Interviewer: What chemical problem does this site pose?

Designer: The target, a secreted protein from the rust fungus Puccinia, offers a mixed surface: aromatic rings on strands, prolines and small polar residues in loops, and a helix bearing both greasy and charged side chains. Our nanobody has to cover the nonpolar parts while giving polar groups suitable partners. All structures and binding effects here come from computation, not experiment.

Interviewer: The target sequence is MQFLGISKGSLVVSMYLIVACTANTPYFECSTYPYCVTKDISVSPMKYNFLWATPTLATDTWTCNGALLHACCVHPTGFLNARKHKRPLILDSNQFYNTFQCTEV

The starting nanobody is QVQLQESGGGLVQPGGSLRLSCTASESNVRIFIAGWYRQISGKERELVARIKIRLGTTDYSDSVKGRFTITRDNTKNTVYLQMNSLKRGDTAVYYCNANVIQNGILEEIWGQGTQVTVSS

We number sequentially along each chain, without an antibody scheme, and compare each step with the baseline, the best design so far. Does K52R+N97F hold the target more tightly?

Designer: Seemingly not; its predicted grip loosens. In the baseline, CDR2's Lys52 hydrogen-bonds to target Ser31, while CDR3's Asn97 only grazes target Tyr33 and Pro76. Both replacements add bulk, but the variant has no reliable placement on the target, so the cause is unclear.

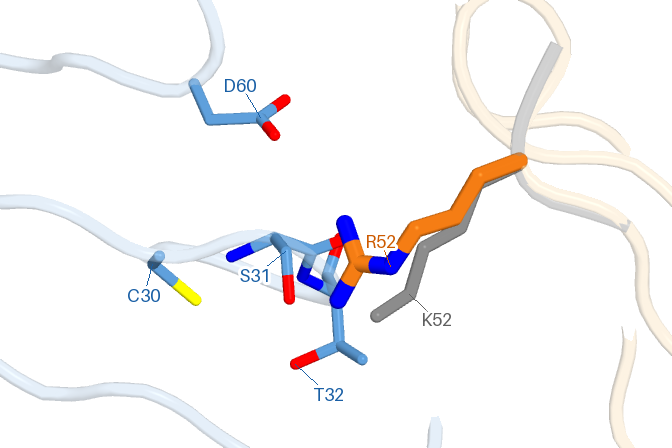
K52R overlaid on the baseline pose near target Ser31 and Asp60, with the old side chain gray, the new one orange and target residues blue. Only one of the repeated predictions is pictured each time, with dashes for its possible hydrogen bonds; only those that persist from model to model count as bonds in the text.

Interviewer: Should I prioritize I101Y+L106V when choosing which binders to make?

Designer: No, predicted binding falls. These CDR3 residues share target Trp62, with Ile101 also meeting target Pro55, and Leu106 reaching target Pro34 and Leu80. Enlarging one and shortening the other may spoil that nonpolar fit, though the new arrangement is uncertain.

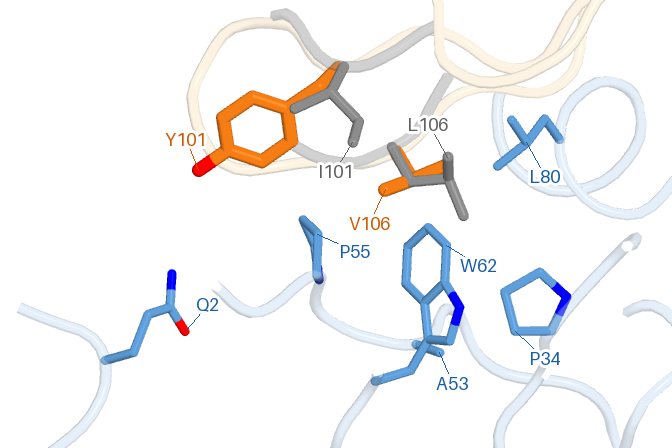
I101Y+L106V with target Pro34, Pro55, Trp62 and Leu80.

Interviewer: How does F32L+I101Y look for binding?

Designer: Poor; modelled binding deteriorates. CDR1's Phe32 rests against target Trp62, so both replacements alter that ring's neighbors. No dependable pose emerges. Tyr101 recurs, but without a single replacement I can't assign it the blame.

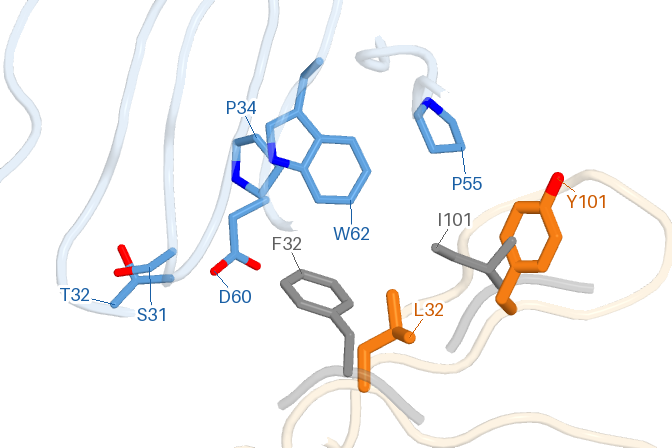
F32L+I101Y with target Pro55, Asp60 and Trp62.

Interviewer: Does R50M sacrifice binding strength?

Designer: Yes, in the prediction. CDR2's Arg50 lies against target Val74 and hydrogen-bonds to its backbone. Methionine is long and flexible but cannot donate that bond, which may be why the complex becomes ill-defined.

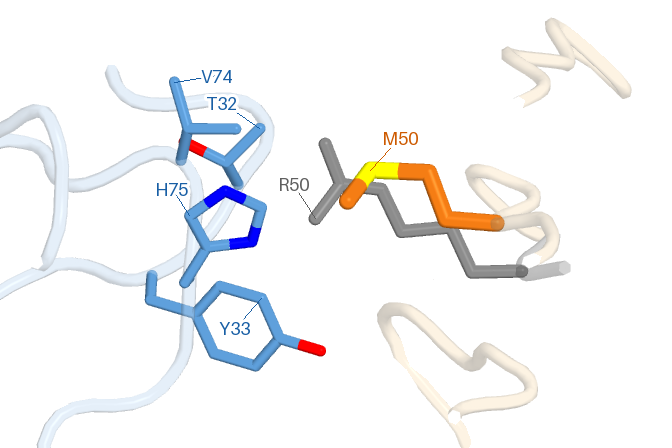
R50M with target Tyr33, Val74 and His75.

Interviewer: Does R50G grip more tightly?

Designer: Seemingly not; the computed hold weakens, again without a trustworthy pose. Glycine removes the side chain that meets target Val74. Alongside methionine, this suggests the position needs arginine's polar tip as well as its reach.

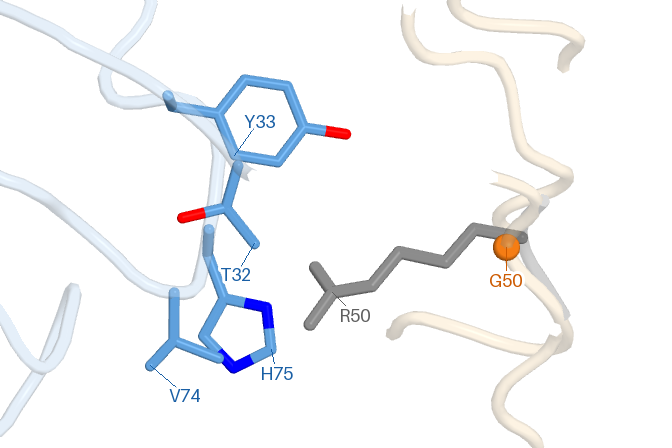
R50G overlaid on the baseline pose near target Tyr33 and Val74.

Interviewer: Is R54Q+N97K worth prioritizing?

Designer: No, expected binding drops. CDR2's Arg54 leans on target Thr59, and glutamine shortens it and removes its charge. Lys97 adds a charge where asparagine skirted target Tyr33 and Pro76. With the placement uncertain, either could be responsible.

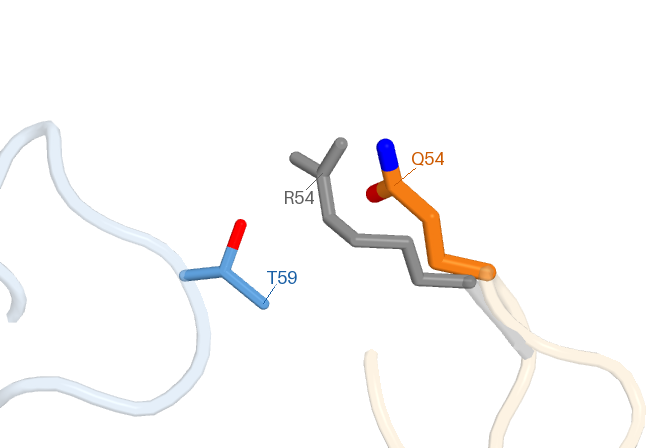
R54Q overlaid on the baseline pose beside target Thr59.

Interviewer: What is the outlook for I105R+L106Y?

Designer: Poor; predicted binding declines. CDR3's Ile105 brushes target Arg83, so another arginine could meet repulsion, while tyrosine may crowd Leu106's place among target Pro34, Trp62 and Leu80. No credible pose confirms either idea, and the starting design remains the baseline.

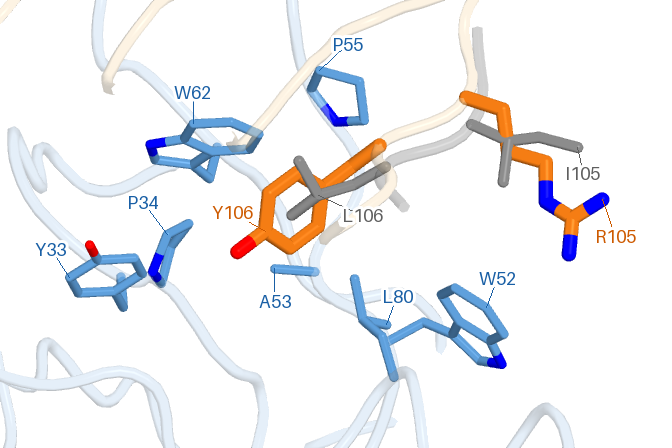
I105R+L106Y with target Pro34, Pro55, Trp62 and Leu80.

Interviewer: Does N99F cost binding strength?

Designer: No, predicted strength improves greatly. In CDR3, Asn99 meets only target Tyr33, whereas phenylalanine also reaches target Pro76 and Leu80. The ring plausibly fills a hydrophobic space that a small amide covers poorly. The binder's Glu108 gains a backbone hydrogen bond to target Lys84, although contacts with target Thr32, His75 and Gly78 slip away. N99F enters the baseline.

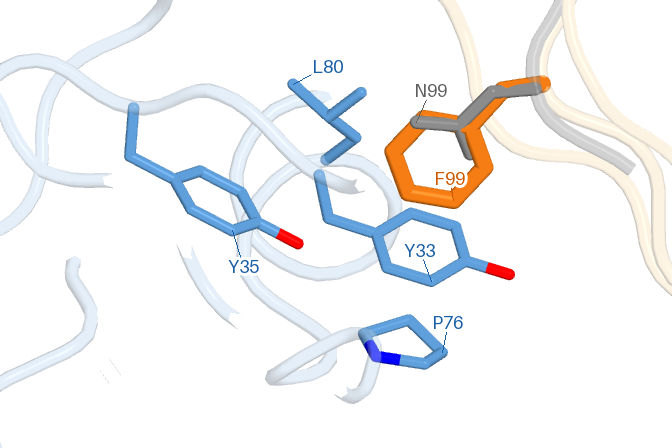
N99F with target Tyr33, Tyr35, Pro76 and Leu80.

Interviewer: Does I33G tighten the hold?

Designer: Seemingly not; the modelled grip loosens sharply. CDR1's Ile33 sits against target Tyr33. Glycine removes that nonpolar cover and makes the backbone more flexible, and either effect could explain the lack of a settled pose.

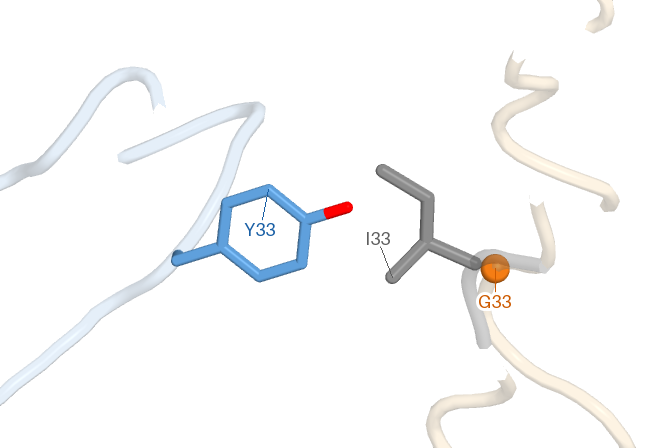
I33G overlaid on the baseline pose beside target Tyr33.

Interviewer: Should I put I33F+E108M high on my list?

Designer: No, computed binding falls steeply. Phenylalanine may be too large beside target Tyr33. CDR3's Glu108 touches target Leu80 and makes the backbone bond to target Lys84, and methionine removes its negative charge near that basic residue. The complex is too uncertain to separate these effects.

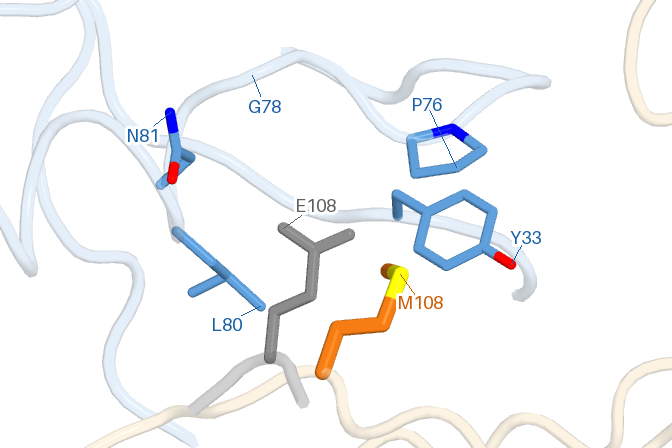
E108M with target Pro76, Gly78, Leu80 and Asn81.

Interviewer: How does L55P+G104L look?

Designer: Promising: predicted binding improves. CDR2's Leu55 skims target Thr59, and the proline has no lasting contact. CDR3's Leu104 extends glycine's light touch on target Thr54 and Pro55 to Thr56 and Leu57. The binder's Lys52 gains a salt bridge with target Asp60, and Ile33 regains target Thr32, while hydrogen bonds to target Ser31 and Thr59 go. Altered loop shapes may matter, but neither replacement gets individual credit. Both carry forward.

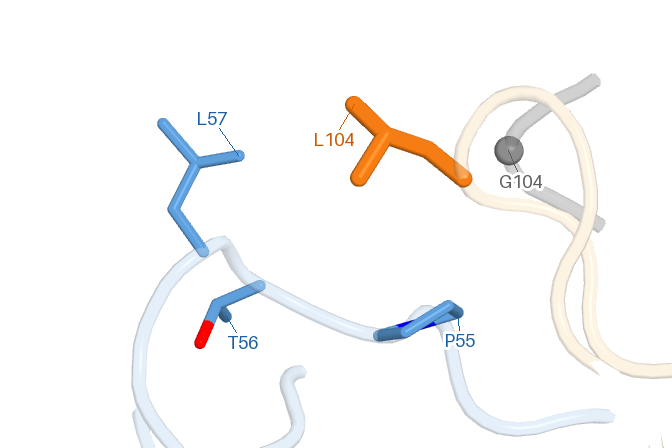
G104L with target Pro55, Thr56 and Leu57.

Interviewer: Does F99N+I101V give up strength?

Designer: Yes, a great deal in the prediction, and the pose becomes unreliable. Asn99 removes the ring spanning target Tyr33, Pro76 and Leu80, while Val101 trims the side chain facing target Pro55 and Trp62. Given what N99F achieves alone, I suspect the reversal.

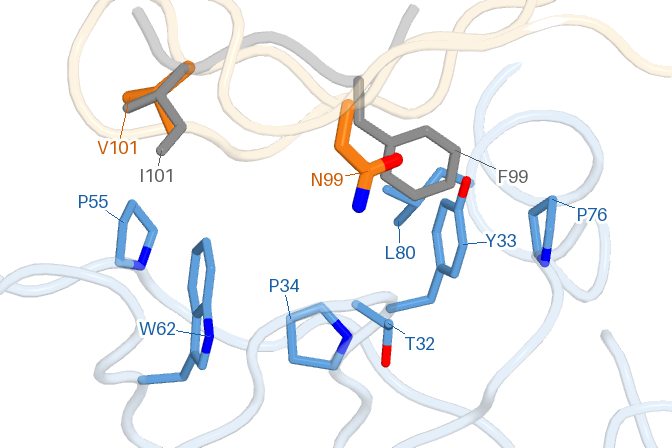
F99N+I101V with target Tyr33, Pro55, Trp62, Pro76 and Leu80.

Interviewer: Does R50Y+I101Y hold on more firmly?

Designer: Seemingly not; the expected grip is far weaker. In this baseline, Arg50 hydrogen-bonds to target Tyr33 as well as the Val74 backbone. A rigid tyrosine may be unable to reproduce that, and Tyr101 may crowd target Trp62. No convincing arrangement distinguishes them.

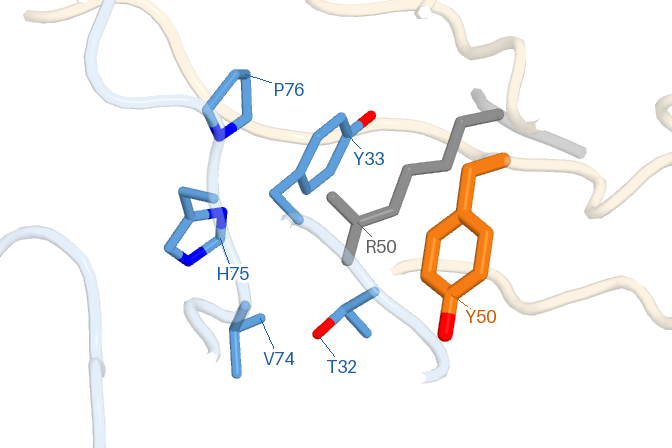
R50Y with target Tyr33, Val74 and His75.

Interviewer: Should I favor F32W+R50K?

Designer: No, predicted binding falls a long way. Trp32 keeps phenylalanine's contact with target Trp62, adds target Ser31 and Asp60, and hydrogen-bonds to the target Thr32 backbone. Lys50, however, loses both of arginine's hydrogen bonds and merely brushes target Tyr33 and Val74. That loss is my suspect, implying that positive charge alone is insufficient.

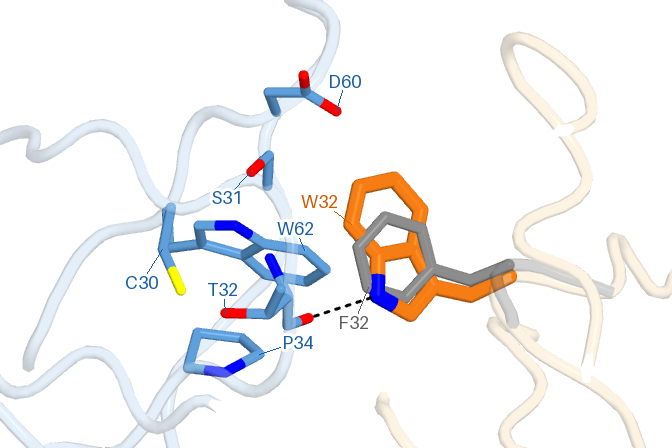
F32W with target Ser31, Thr32, Asp60 and Trp62.

Interviewer: What about F32H+R54G for binding?

Designer: Promising: modelled binding improves. His32 retains target Trp62, adds target Ser31, and hydrogen-bonds to target Asp60 and the Thr32 backbone. A polar ring seems suited to this boundary between aromatic and polar surface, though the paired replacement prevents firm credit. Gly54, like the arginine by this stage, makes only glancing contact.

The binder's Lys52 loses its salt bridge and its bond to the target Ser31 backbone but settles against target Thr32. The binder's Pro55 now meets target Ser31, and Phe99 reaches target Tyr35. Both replacements join the baseline.

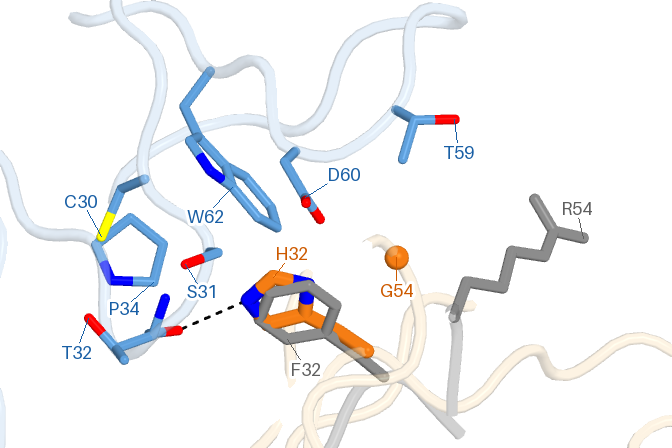
F32H+R54G with target Ser31, Thr32, Thr59, Asp60 and Trp62.

Interviewer: Does T57S+I101V sacrifice strength?

Designer: No, predicted strength is about preserved. Neither threonine nor serine at CDR2 position 57 consistently reaches the target, and Val101 keeps isoleucine's contacts with target Pro55 and Trp62. That tolerance strengthens the case against Asn99 in the earlier pair. The baseline stays.

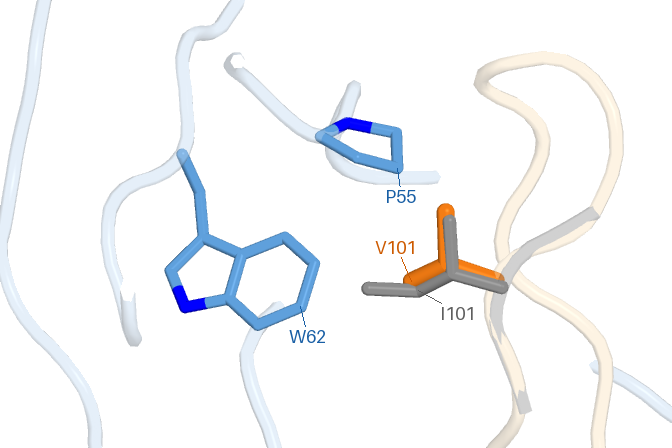
I101V with target Pro55 and Trp62.

Interviewer: Does I101W+L104A grip more tightly?

Designer: Seemingly not; the computed hold loosens markedly. Trp101 keeps target Pro55 but loses Trp62, and Ala104 gives up leucine's light contacts. The binder's His32 also loses target Ser31 and Asp60. New hydrogen bonds from framework Tyr37 to target His75 and from Lys52 to the target Ser31 backbone don't compensate. The large ring may shift the fit, though alanine could contribute.

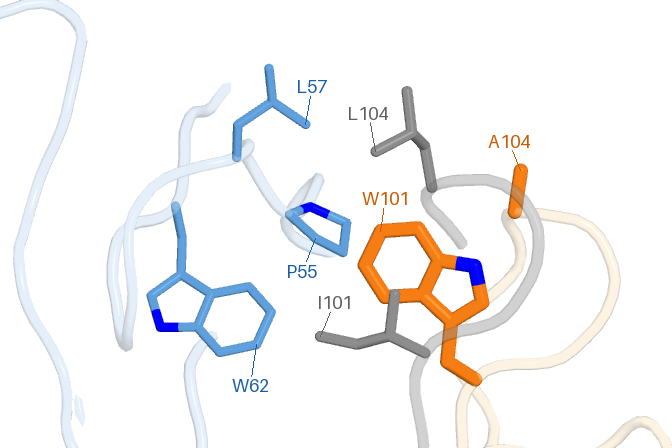
I101W+L104A with target Pro55, Leu57 and Trp62.

Interviewer: Should I prioritize H32Y+I105V?

Designer: No particular reason; predicted binding is about unchanged. Tyr32 keeps target Trp62 and hydrogen-bonds to the backbone of target Cys30, Ser31 and Thr32. It gives up target Asp60, which regains its salt bridge with the binder's Lys52, while a few packing contacts disappear. These exchanges may balance. Val105, like isoleucine, only skims target Pro55 and Arg83. Neither replacement is kept.

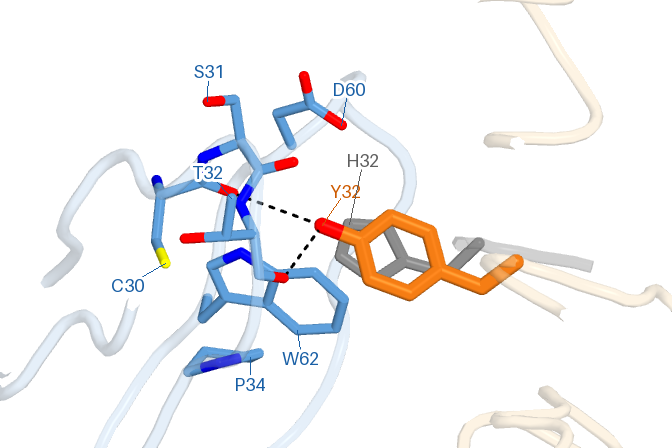
H32Y with target Cys30, Ser31, Thr32, Asp60 and Trp62.

Interviewer: Which design comes out best overall?

Designer: The one carrying F32H+R54G+L55P+N99F+G104L. It is predicted to bind far better than the start, with a confidently modelled interface.

Its sequence is QVQLQESGGGLVQPGGSLRLSCTASESNVRIHIAGWYRQISGKERELVARIKIGPGTTDYSDSVKGRFTITRDNTKNTVYLQMNSLKRGDTAVYYCNAFVIQNLILEEIWGQGTQVTVSS

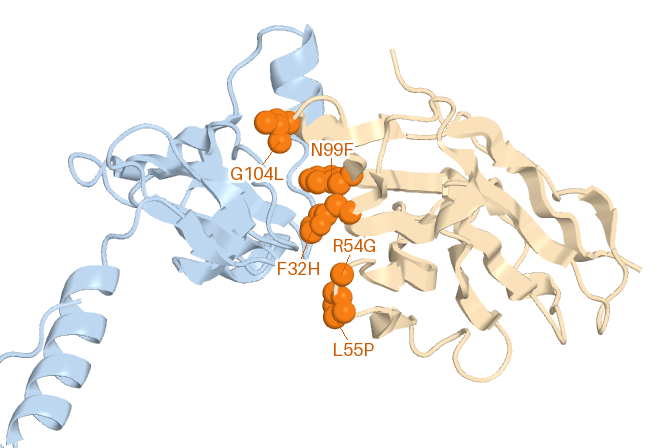
The final complex, with the target pale blue, the binder pale orange and side chains differing from the start as orange spheres.

Interviewer: So what does this target want from a binder?

Designer: The predictions favor a hydrophobic core with well-placed hydrogen bonds around it. The clearest gain is binder Phe99, spanning target Tyr33, Tyr35, Pro76 and Leu80. They also favor Ile33 against target Tyr33 and Arg50 bonding to the target Val74 backbone. Position 101 suits isoleucine or valine against target Pro55 and Trp62, and position 32 suits histidine or tyrosine, rings that touch target Trp62 while bonding to the neighboring loop.

I would retain binder Leu106 over the nonpolar patch, Lys52 by target Ser31 and Glu108 by the helix, and keep Gly54, Pro55 and Leu104, although none is tested alone. The predictions argue against glycine at 33, asparagine at 99 and replacing Arg50. Large aromatics at 101 also look unfavorable, though they only ever appear alongside another replacement.